# Side-chain replacements in a minibinder against phosphoglycerate mutase

An exposed strand edge needs hydrogen-bond partners, hydrophobic side chains beside it need cover from water, and nearby arginines need solvent or an opposite charge. This site on phosphoglycerate mutase from Burkholderiales asks a 66-residue minibinder to handle all three at once. Every complex described here is modelled, and every outcome is a prediction rather than a measurement.

Target sequence: MKTITLVRHGESEANAGLPSGDPALIPLTATGIAQAAHWARSMDWQPAQVFSSYYQRAQHTAAPCAARWRLPIETIENLHEFVTLPPDEVAGTTNLARKPLIDAYWARAEPAHCTGPGAESFLAFAGRVDQVRVRLEALPDRSVVFGHGMWLAMLVWRCMGFPVDSTRAMQAFRAFQLGLPMPNCCSYALHGDDGHWAIRFAAALPRALPTPGEQAMQIQ

Starting binder: MIKFKFDEKTNEFIVYWPSGDKKATPEEYEKAEKELKKIFKKSSLKEKIEDFLKVLKELIKDLKKK

Structure prediction before any mutation:
């Protein structure tokens, strides 16, 4: 019986509505840092290994857990978030400003379509999630993996055996992903037992966490 | 085969699948869609999931006609 814990990164500046550039470098907010610290303090078990995507917000979310248990953070390739828009073309804008382009991408729903340099197609994204899924099944028991929301939604989608290779499949995935509870620092548990696998995820959101600098007065 | 469960004690949604690359049949997707409807009818996520369930039903039709 094996358990792999998968954690979405804490609140980032992009989640908070601030302008962002290179997706790899988007930092956590003070709230995101507090969420990460709270997640690590709330563990009642010792992880065997700590993994993260190479994106800064995931690495920084993993840091309190890694520090508490004195473990290195190992990078897993292909665990980073879906990049639907060319980063250089949208650098310096907010997610709200990007919304018309994001909505157009999902409305088009062409699995092989790539919107430009530095972006990826839906098929390419699904393919790299499938590669990491195989690796996750081989990880040690009690591994903790810090990553991203759309990536985790695709993991669940592919674990269910759902297709990605038609407009309708892509539309179904988007509707699925929009319905998932995916708050910052939410966690999913991937369980393996004698050739069978299960994934568990919370149906309800956790309570808000205090900001690091205002812990006595932080949630109003 | 894919199975769905809701753990009321932990308030968690659970998806089960066998190890390996076996894809679900359209009939297994239909069973899954019915179970999802039952689970989400009684949750705060019902309205967010209804769009998915509609598109999933059409996807199942496409898969059965292949």
């Amino acid at each position: 019986m094996k358990t792999i814990t998968l954690v979405r990164h804490g609140e980032s500046e992009a989640n908070a509505g601030l302008p962002s550039g290179d997706p790899a470098l988007i930092p956590l907010t003070a709230t995101g840092i507090a969420q990460a610290a709270h997640w690590a303090r709330s563990m009642d078990w010792q992880p065997a290994q700590v993994f993260s995507s190479y994106y800064q917000r995931a690495q920084h979310t993993a840091a309190p857990c890694a520090a508490r248990w004195r473990l290195p953070i190992e990078t897993i390739e292909n665990l980073h978030e879906f990049v639907t828009l060319p980063p250089d073309e949208v650098a310096g804008t907010t997610n709200l400003a990007r919304k018309p382009l994001i909505d157009a991408y999902w409305a088009r729903a062409e699995p092989a379509h790539c919107t430009g340099p530095g972006a990826e197609s839906f098929l390419a994204f699904a393919g790299r999630v499938d590669q990491v899924r195989v690796r996750l099944e081989a990880l040690p028991d009690r591994s903790v993996v810090f990553g991203h929301g759309m990536w985790l939604a695709m993991l669940v989608w592919r674990c269910m055996g759902f297709p990605v290779d038609s407009t309708r499949a892509m539309q179904a995935f988007r509707a699925f992903q929009l319905g998932l509870p995916m708050p910052n620092c939410c966690s999913y548990a991937l369980h393996g037992d004698d050739g069978h696998w299960a994934i568990r995820f919370a149906a309800a959101l956790p309570r808000a966490l205090p900001t690091p600098g205002e812990q006595a007065m932080q949630i109003q | 085969m894919i199975k769905f469960k809701f753990d009321e004690k932990t308030n968690e949604f659970i998806v089960y699948w066998p190890s390996g690359d076996k894809k679900a049949t359209p009939e297994e997707y239909e069973k899954a869609e019915k179970e999802l409807k039952k689970i989400f009818k009684k949750s705060s996520l019902k309205e967010k999931i209804e769009d998915f369930l509609k598109v999933l039903k059409e996807l199942i039709k496409d898969l059965k006609k292949k």

The binder's second strand pairs with the target's edge at W197, I199 and F201, while its second helix lies along the target helix carrying R168 and A172. Below, residues numbered above 66 always belong to the target, and the rest to the binder. Each design is made from, and compared with, the baseline, meaning the best design so far.

## D62E

The replacement D62E is predicted to be neutral. In the second helix, either acid rests against target R168 and forms a salt bridge, suggesting that the flexible arginine accommodates the extra methylene. The starting binder remains the baseline.

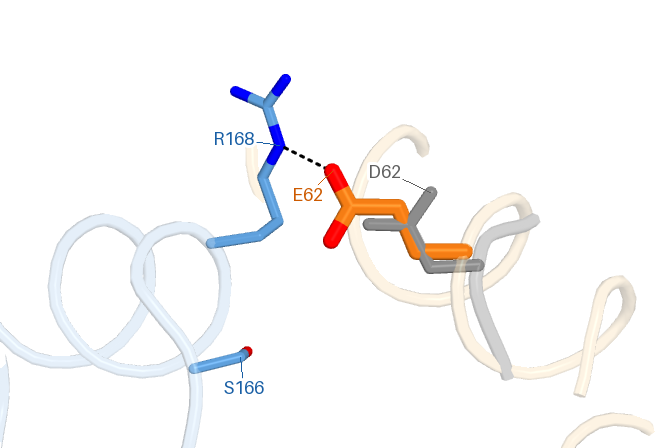
D62E beside target S166 and R168, with the old side chain gray, the new one orange and target residues blue. Dashes in these pictures mark polar contacts in a single prediction; the text follows the consensus of the predictions, so the two can differ.

## Y29M

With Y29M, predicted affinity rises sharply. The tyrosine, in the first helix, hydrogen-bonds to the backbone of target G161 and F162 and leans on F162. Methionine gives up those bonds but touches both F162 and P163, while binder A24 settles against G161 and F162 and gains a backbone hydrogen bond to G161.

A slimmer, flexible side chain may let this target loop sit more snugly against the binder, repaying the lost bonds. This design becomes the baseline.

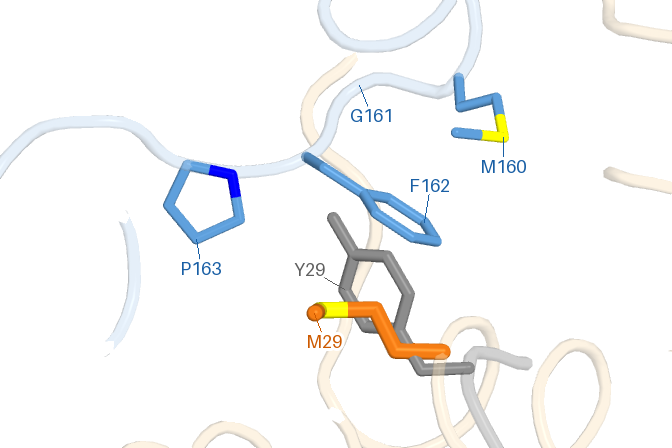
Y29M with target M160, G161, F162 and P163.

## F13L

Computed binding holds steady with F13L. Leucine preserves this strand position's backbone hydrogen bond and packing with target F201, so an aromatic ring seems unnecessary. Binder T10 loses its bond to R200 and L45 leaves P181, at no evident net cost. The baseline keeps F13.

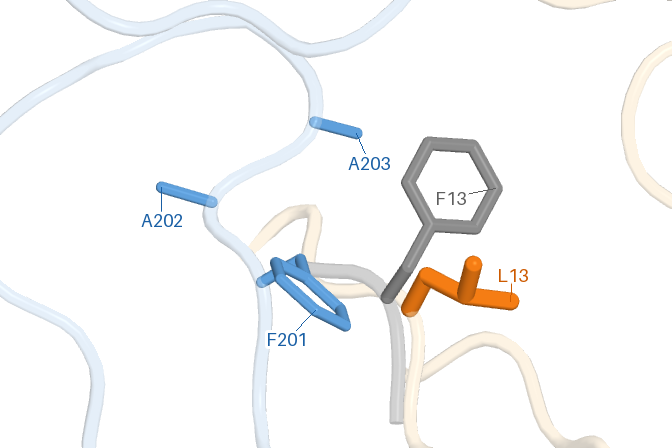
F13L next to target F201, A202 and A203.

## I39F

The design carrying I39F ranks higher. Isoleucine in the first helix makes no lasting contact with the target, whereas phenylalanine reaches L180, P181, F201, A202 and A203. The larger ring plausibly covers nonpolar surface that was left open.

Elsewhere, binder W17, A32 and F40 gain contacts, while the D7–R200 and D21–R133 salt bridges and the T10–R200 hydrogen bond disappear. The added packing apparently outweighs these polar links, and I39F is carried forward.

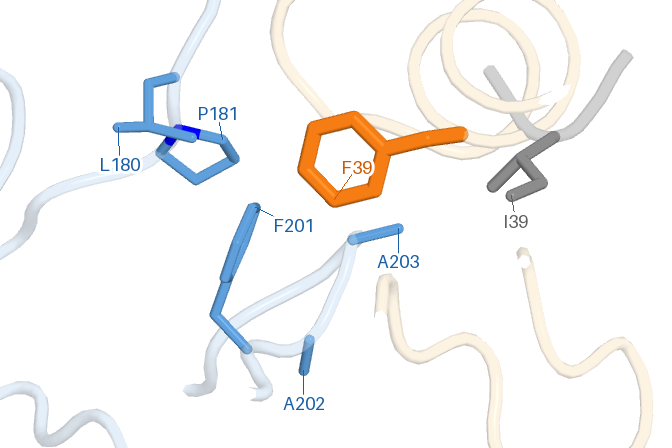
I39F among target L180, P181 and F201 to A203, with the old binder superimposed on the new pose.

## I14F

I14F leaves predicted affinity essentially unchanged. Both side chains lie against target R200 from the second strand, so the ring finds no new partner. Binder E58 gains a salt bridge to R168 without evident benefit, and the baseline stands.

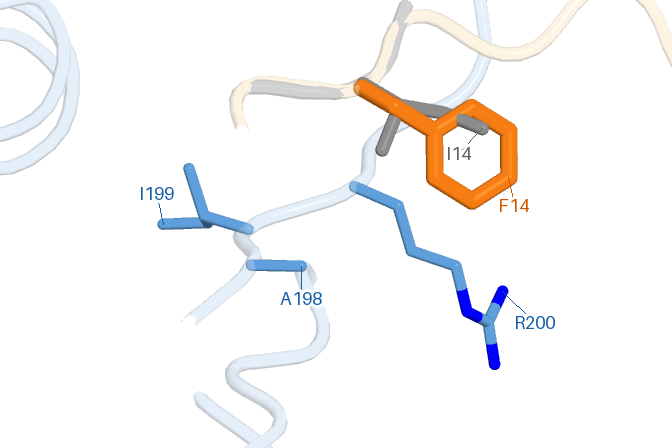
I14F alongside target A198, I199 and R200.

## V55I

By the model, the V55I design is about as likely to bind as the baseline. Valine in the second helix touches target Q171 and A172, and isoleucine extends to R168 as well. That addition seems to count for little, and the design is not adopted.

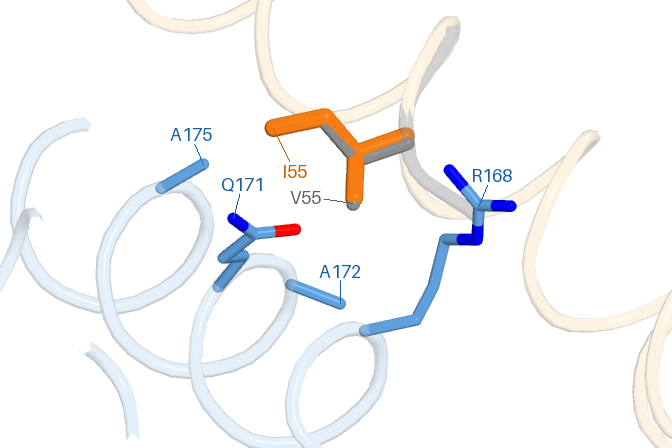
V55I facing target R168, Q171, A172 and A175.

## K23E, I49G and V55I

Together, K23E, I49G and V55I are predicted to be beneficial. Loop position 23 only grazes target G161 with either charge. In the second helix, I49 has no stable target partner and glycine just brushes G179, while I55 again adds R168. Binder S43 gains a hydrogen bond to the A203 backbone and L45 meets P181, though the A24–F162 and F39–P181 contacts lapse.

Since V55I alone is neutral, the gain presumably involves the other replacements or the combination, but their direct contacts do not explain it. All three enter the baseline.

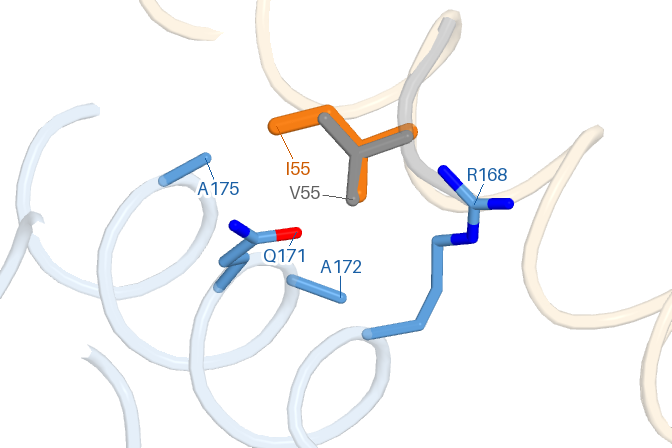
V55I in the combined design, with target R168, Q171, A172 and A175.

## N11V, W17Y and E58Y

Computed binding goes down with N11V, W17Y and E58Y. Valine keeps the strand's backbone bond to target A203, and Y58 still lies on R168. At the strand's other end, Y17 retains C159, W197 and I199 but loses tryptophan's contacts with L190 and A198. Binder S19 and I55 also lose packing against G195 and R168, respectively.

A poorer fit of the polar-tipped tyrosine to this hydrophobic patch is one plausible cause, although no replacement is isolated. None is kept.

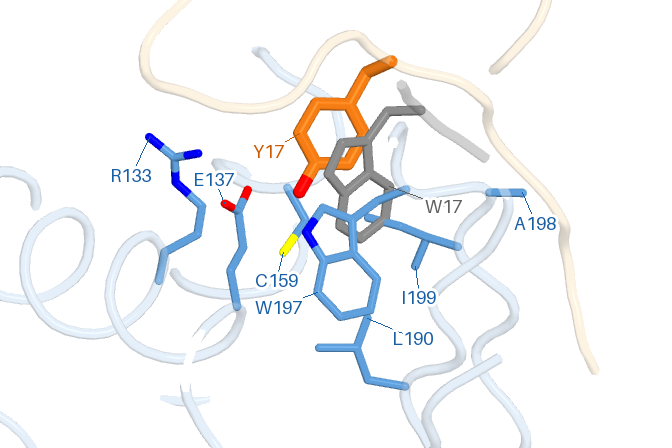
W17Y amid target R133, E137, C159, L190 and W197 to I199.

## S44L

The S44L design ranks level with the baseline. This loop position trades a backbone hydrogen bond with target A203 for contact with L209. Binder S43 also loses its bond to A203, while F39 picks up L180. Gains and losses may cancel, and serine stays.

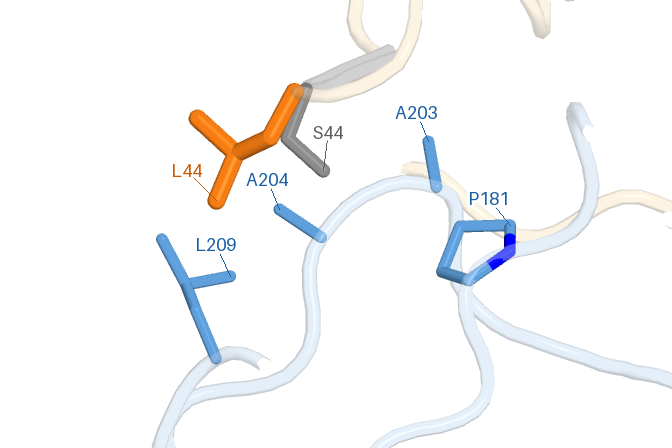
S44L near target P181, A203, A204 and L209.

## N11L

N11L has little effect on computed binding. This strand residue bonds to target A203 through its backbone, which leucine does equally well, so the side chain probably matters little. The baseline is unchanged.

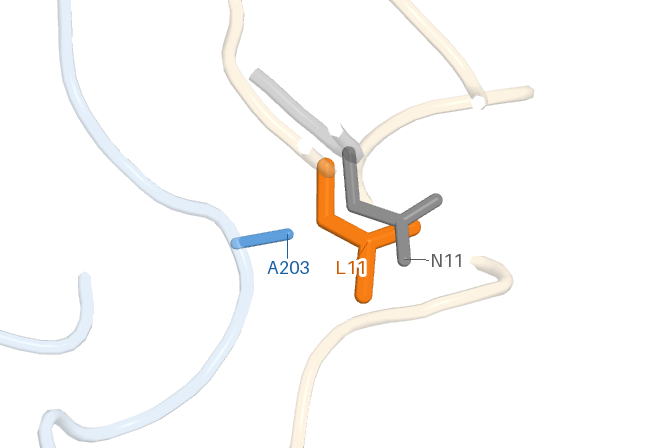
N11L opposite target A203.

## E58P

The model rates E58P as neutral. Proline, like glutamate, touches target R168. Binder I55 loses that arginine, while D62 gains packing on it, F13 meets M160 and S19 hydrogen-bonds to E137. Proline usually strains a helix because it lacks a backbone NH, so this tolerance deserves caution. E58 is retained.

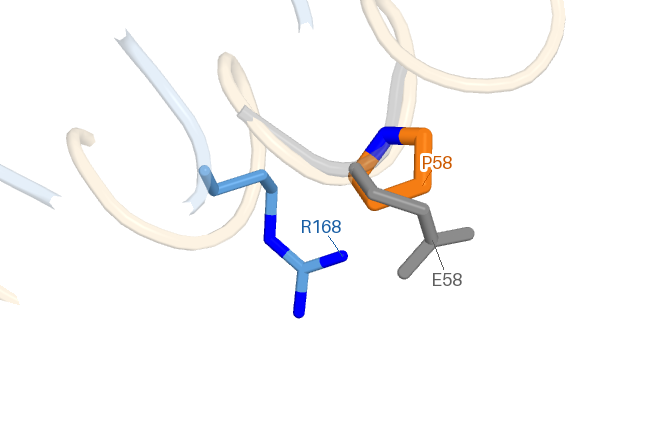
E58P beside target R168.

## W17F, D21E and L45N

Predicted affinity neither rises nor falls appreciably with W17F, D21E and L45N. Phenylalanine keeps all of tryptophan's partners and adds target R133. In the loops, E21 comes near the like-charged D130, and N45 keeps G179 but loses P181. Binder P18 and G20 gain hydrogen bonds to R133, and S19 to E137, while E12 loses packing on R200. Opposing effects could be hidden here, and the baseline stays as it is.

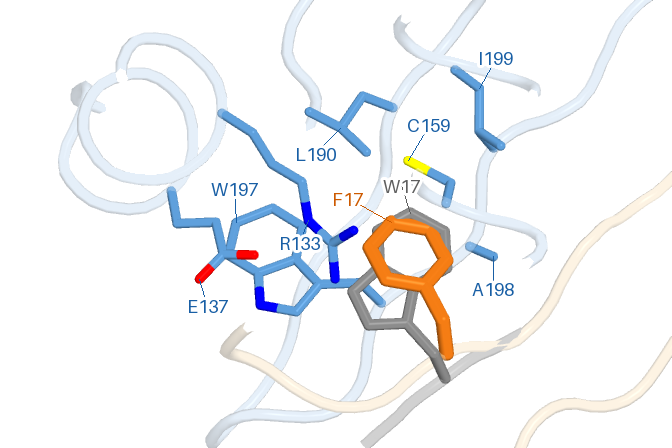
W17F in the combined design, with target R133, E137, C159, L190 and W197 to I199.

## W17F

Alone, W17F is also predicted to be neutral. The ring again covers the hydrophobic patch, including target L190 and A198, suggesting that tryptophan's full size is unnecessary. New S19–E137 and G20–R133 hydrogen bonds accompany the loss of the S43–A203 bond and of some packing by S19 and L45. The baseline keeps tryptophan.

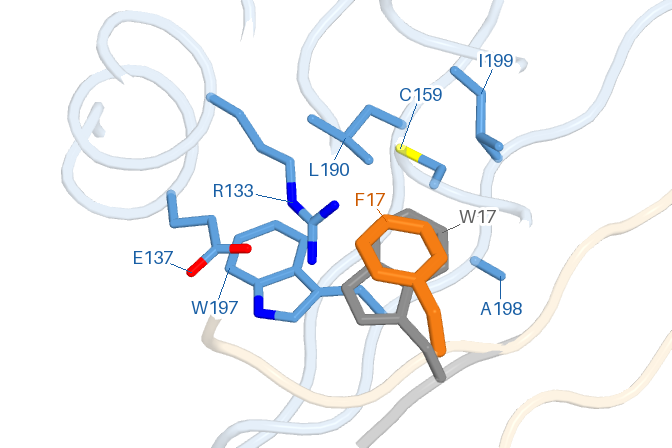
W17F alone, with target R133, E137, C159, L190 and W197 to I199.

## E12D, I14V and E23G

The design with E12D, I14V and E23G ranks about the same. On the strand, the shorter D12 loses target A202 but keeps F201 and the R200 salt bridge, and V14 still touches R200. G23 skims G161 as glutamate does, and binder D7 regains its bridge to R200. Smaller residues apparently suffice while that arginine stays engaged, but none is carried forward.

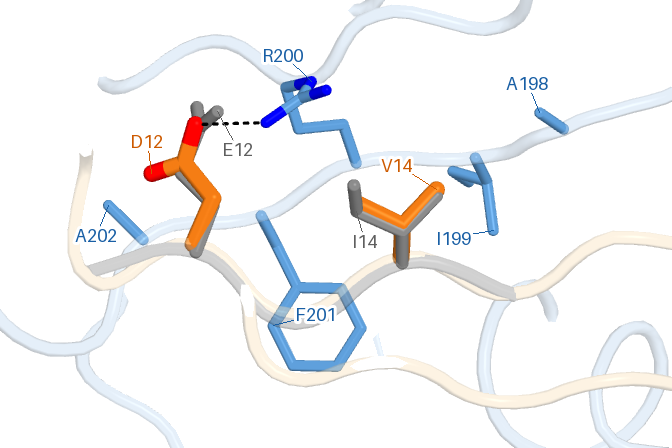
E12D and I14V along target A198 to A202.

## F13W, F39M and L63I

With F13W, F39M and L63I, the design is less likely to bind, by the model. W13 maintains the backbone bond and packing with target F201, and position 63 in the second helix remains at the fringe of P163. M39 holds F201 and A203 but loses A202. The M29–P163 contact and S43–A203 bond also vanish, although binder A24 regains F162.

Removing the ring at 39 or crowding position 13 could be responsible, but this design cannot separate the effects. The baseline is retained.

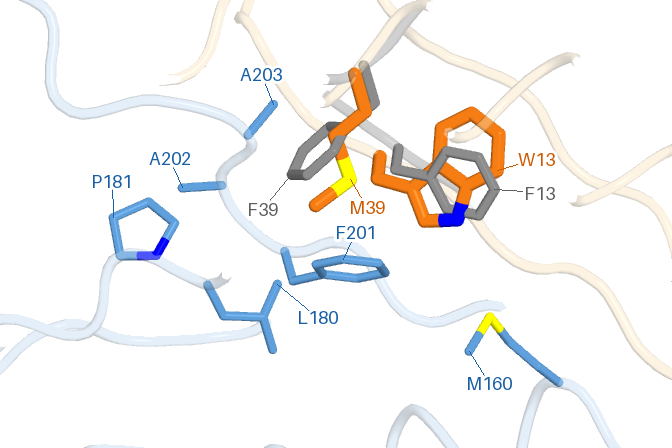
F13W and F39M with target M160, L180, P181 and F201 to A203.

## The design with K23E, Y29M, I39F, I49G and V55I

The best design overall carries these five replacements. It ranks far above the start, and its interface is predicted with confidence.

Final binder: MIKFKFDEKTNEFIVYWPSGDKEATPEEMEKAEKELKKFFKKSSLKEKGEDFLKILKELIKDLKKK

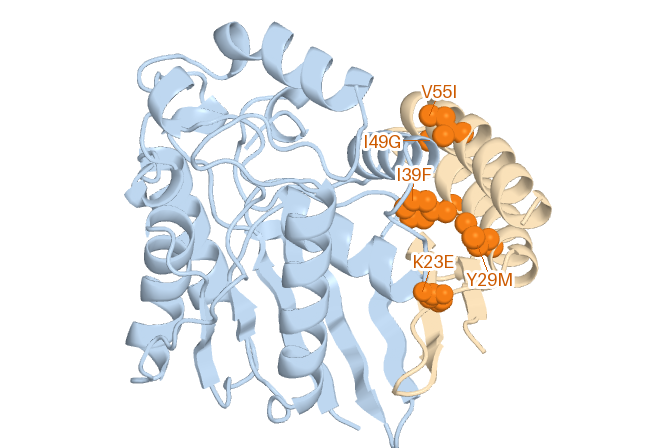
The whole final complex, with the target pale blue, the binder pale orange and side chains that differ from the start as orange spheres.

## What this target wants

The predictions favor a strand, binder positions 11 to 17, paired with the target's edge and flanked by well-fitted hydrophobic side chains. The clearest preferences are flexible methionine at 29, against target F162 and P163, and phenylalanine at 39, over F201 to A203. Position 17 accepts tryptophan or phenylalanine, and position 13 phenylalanine or leucine.

The favored models also keep acids at 12 and 62 for target R200 and R168, with either length tolerated. Hydrophobic V15, F52, L56 and L59 extend the interface, though their requirements are untested. E23, G49 and I55 are supported only as a set.

The predictions argue against tyrosine at 29 and isoleucine at 39 and, less specifically, against the combinations containing W17Y or F13W with F39M. Extra bulk or hydrophobicity at 11, 14 or 44 brings no predicted gain.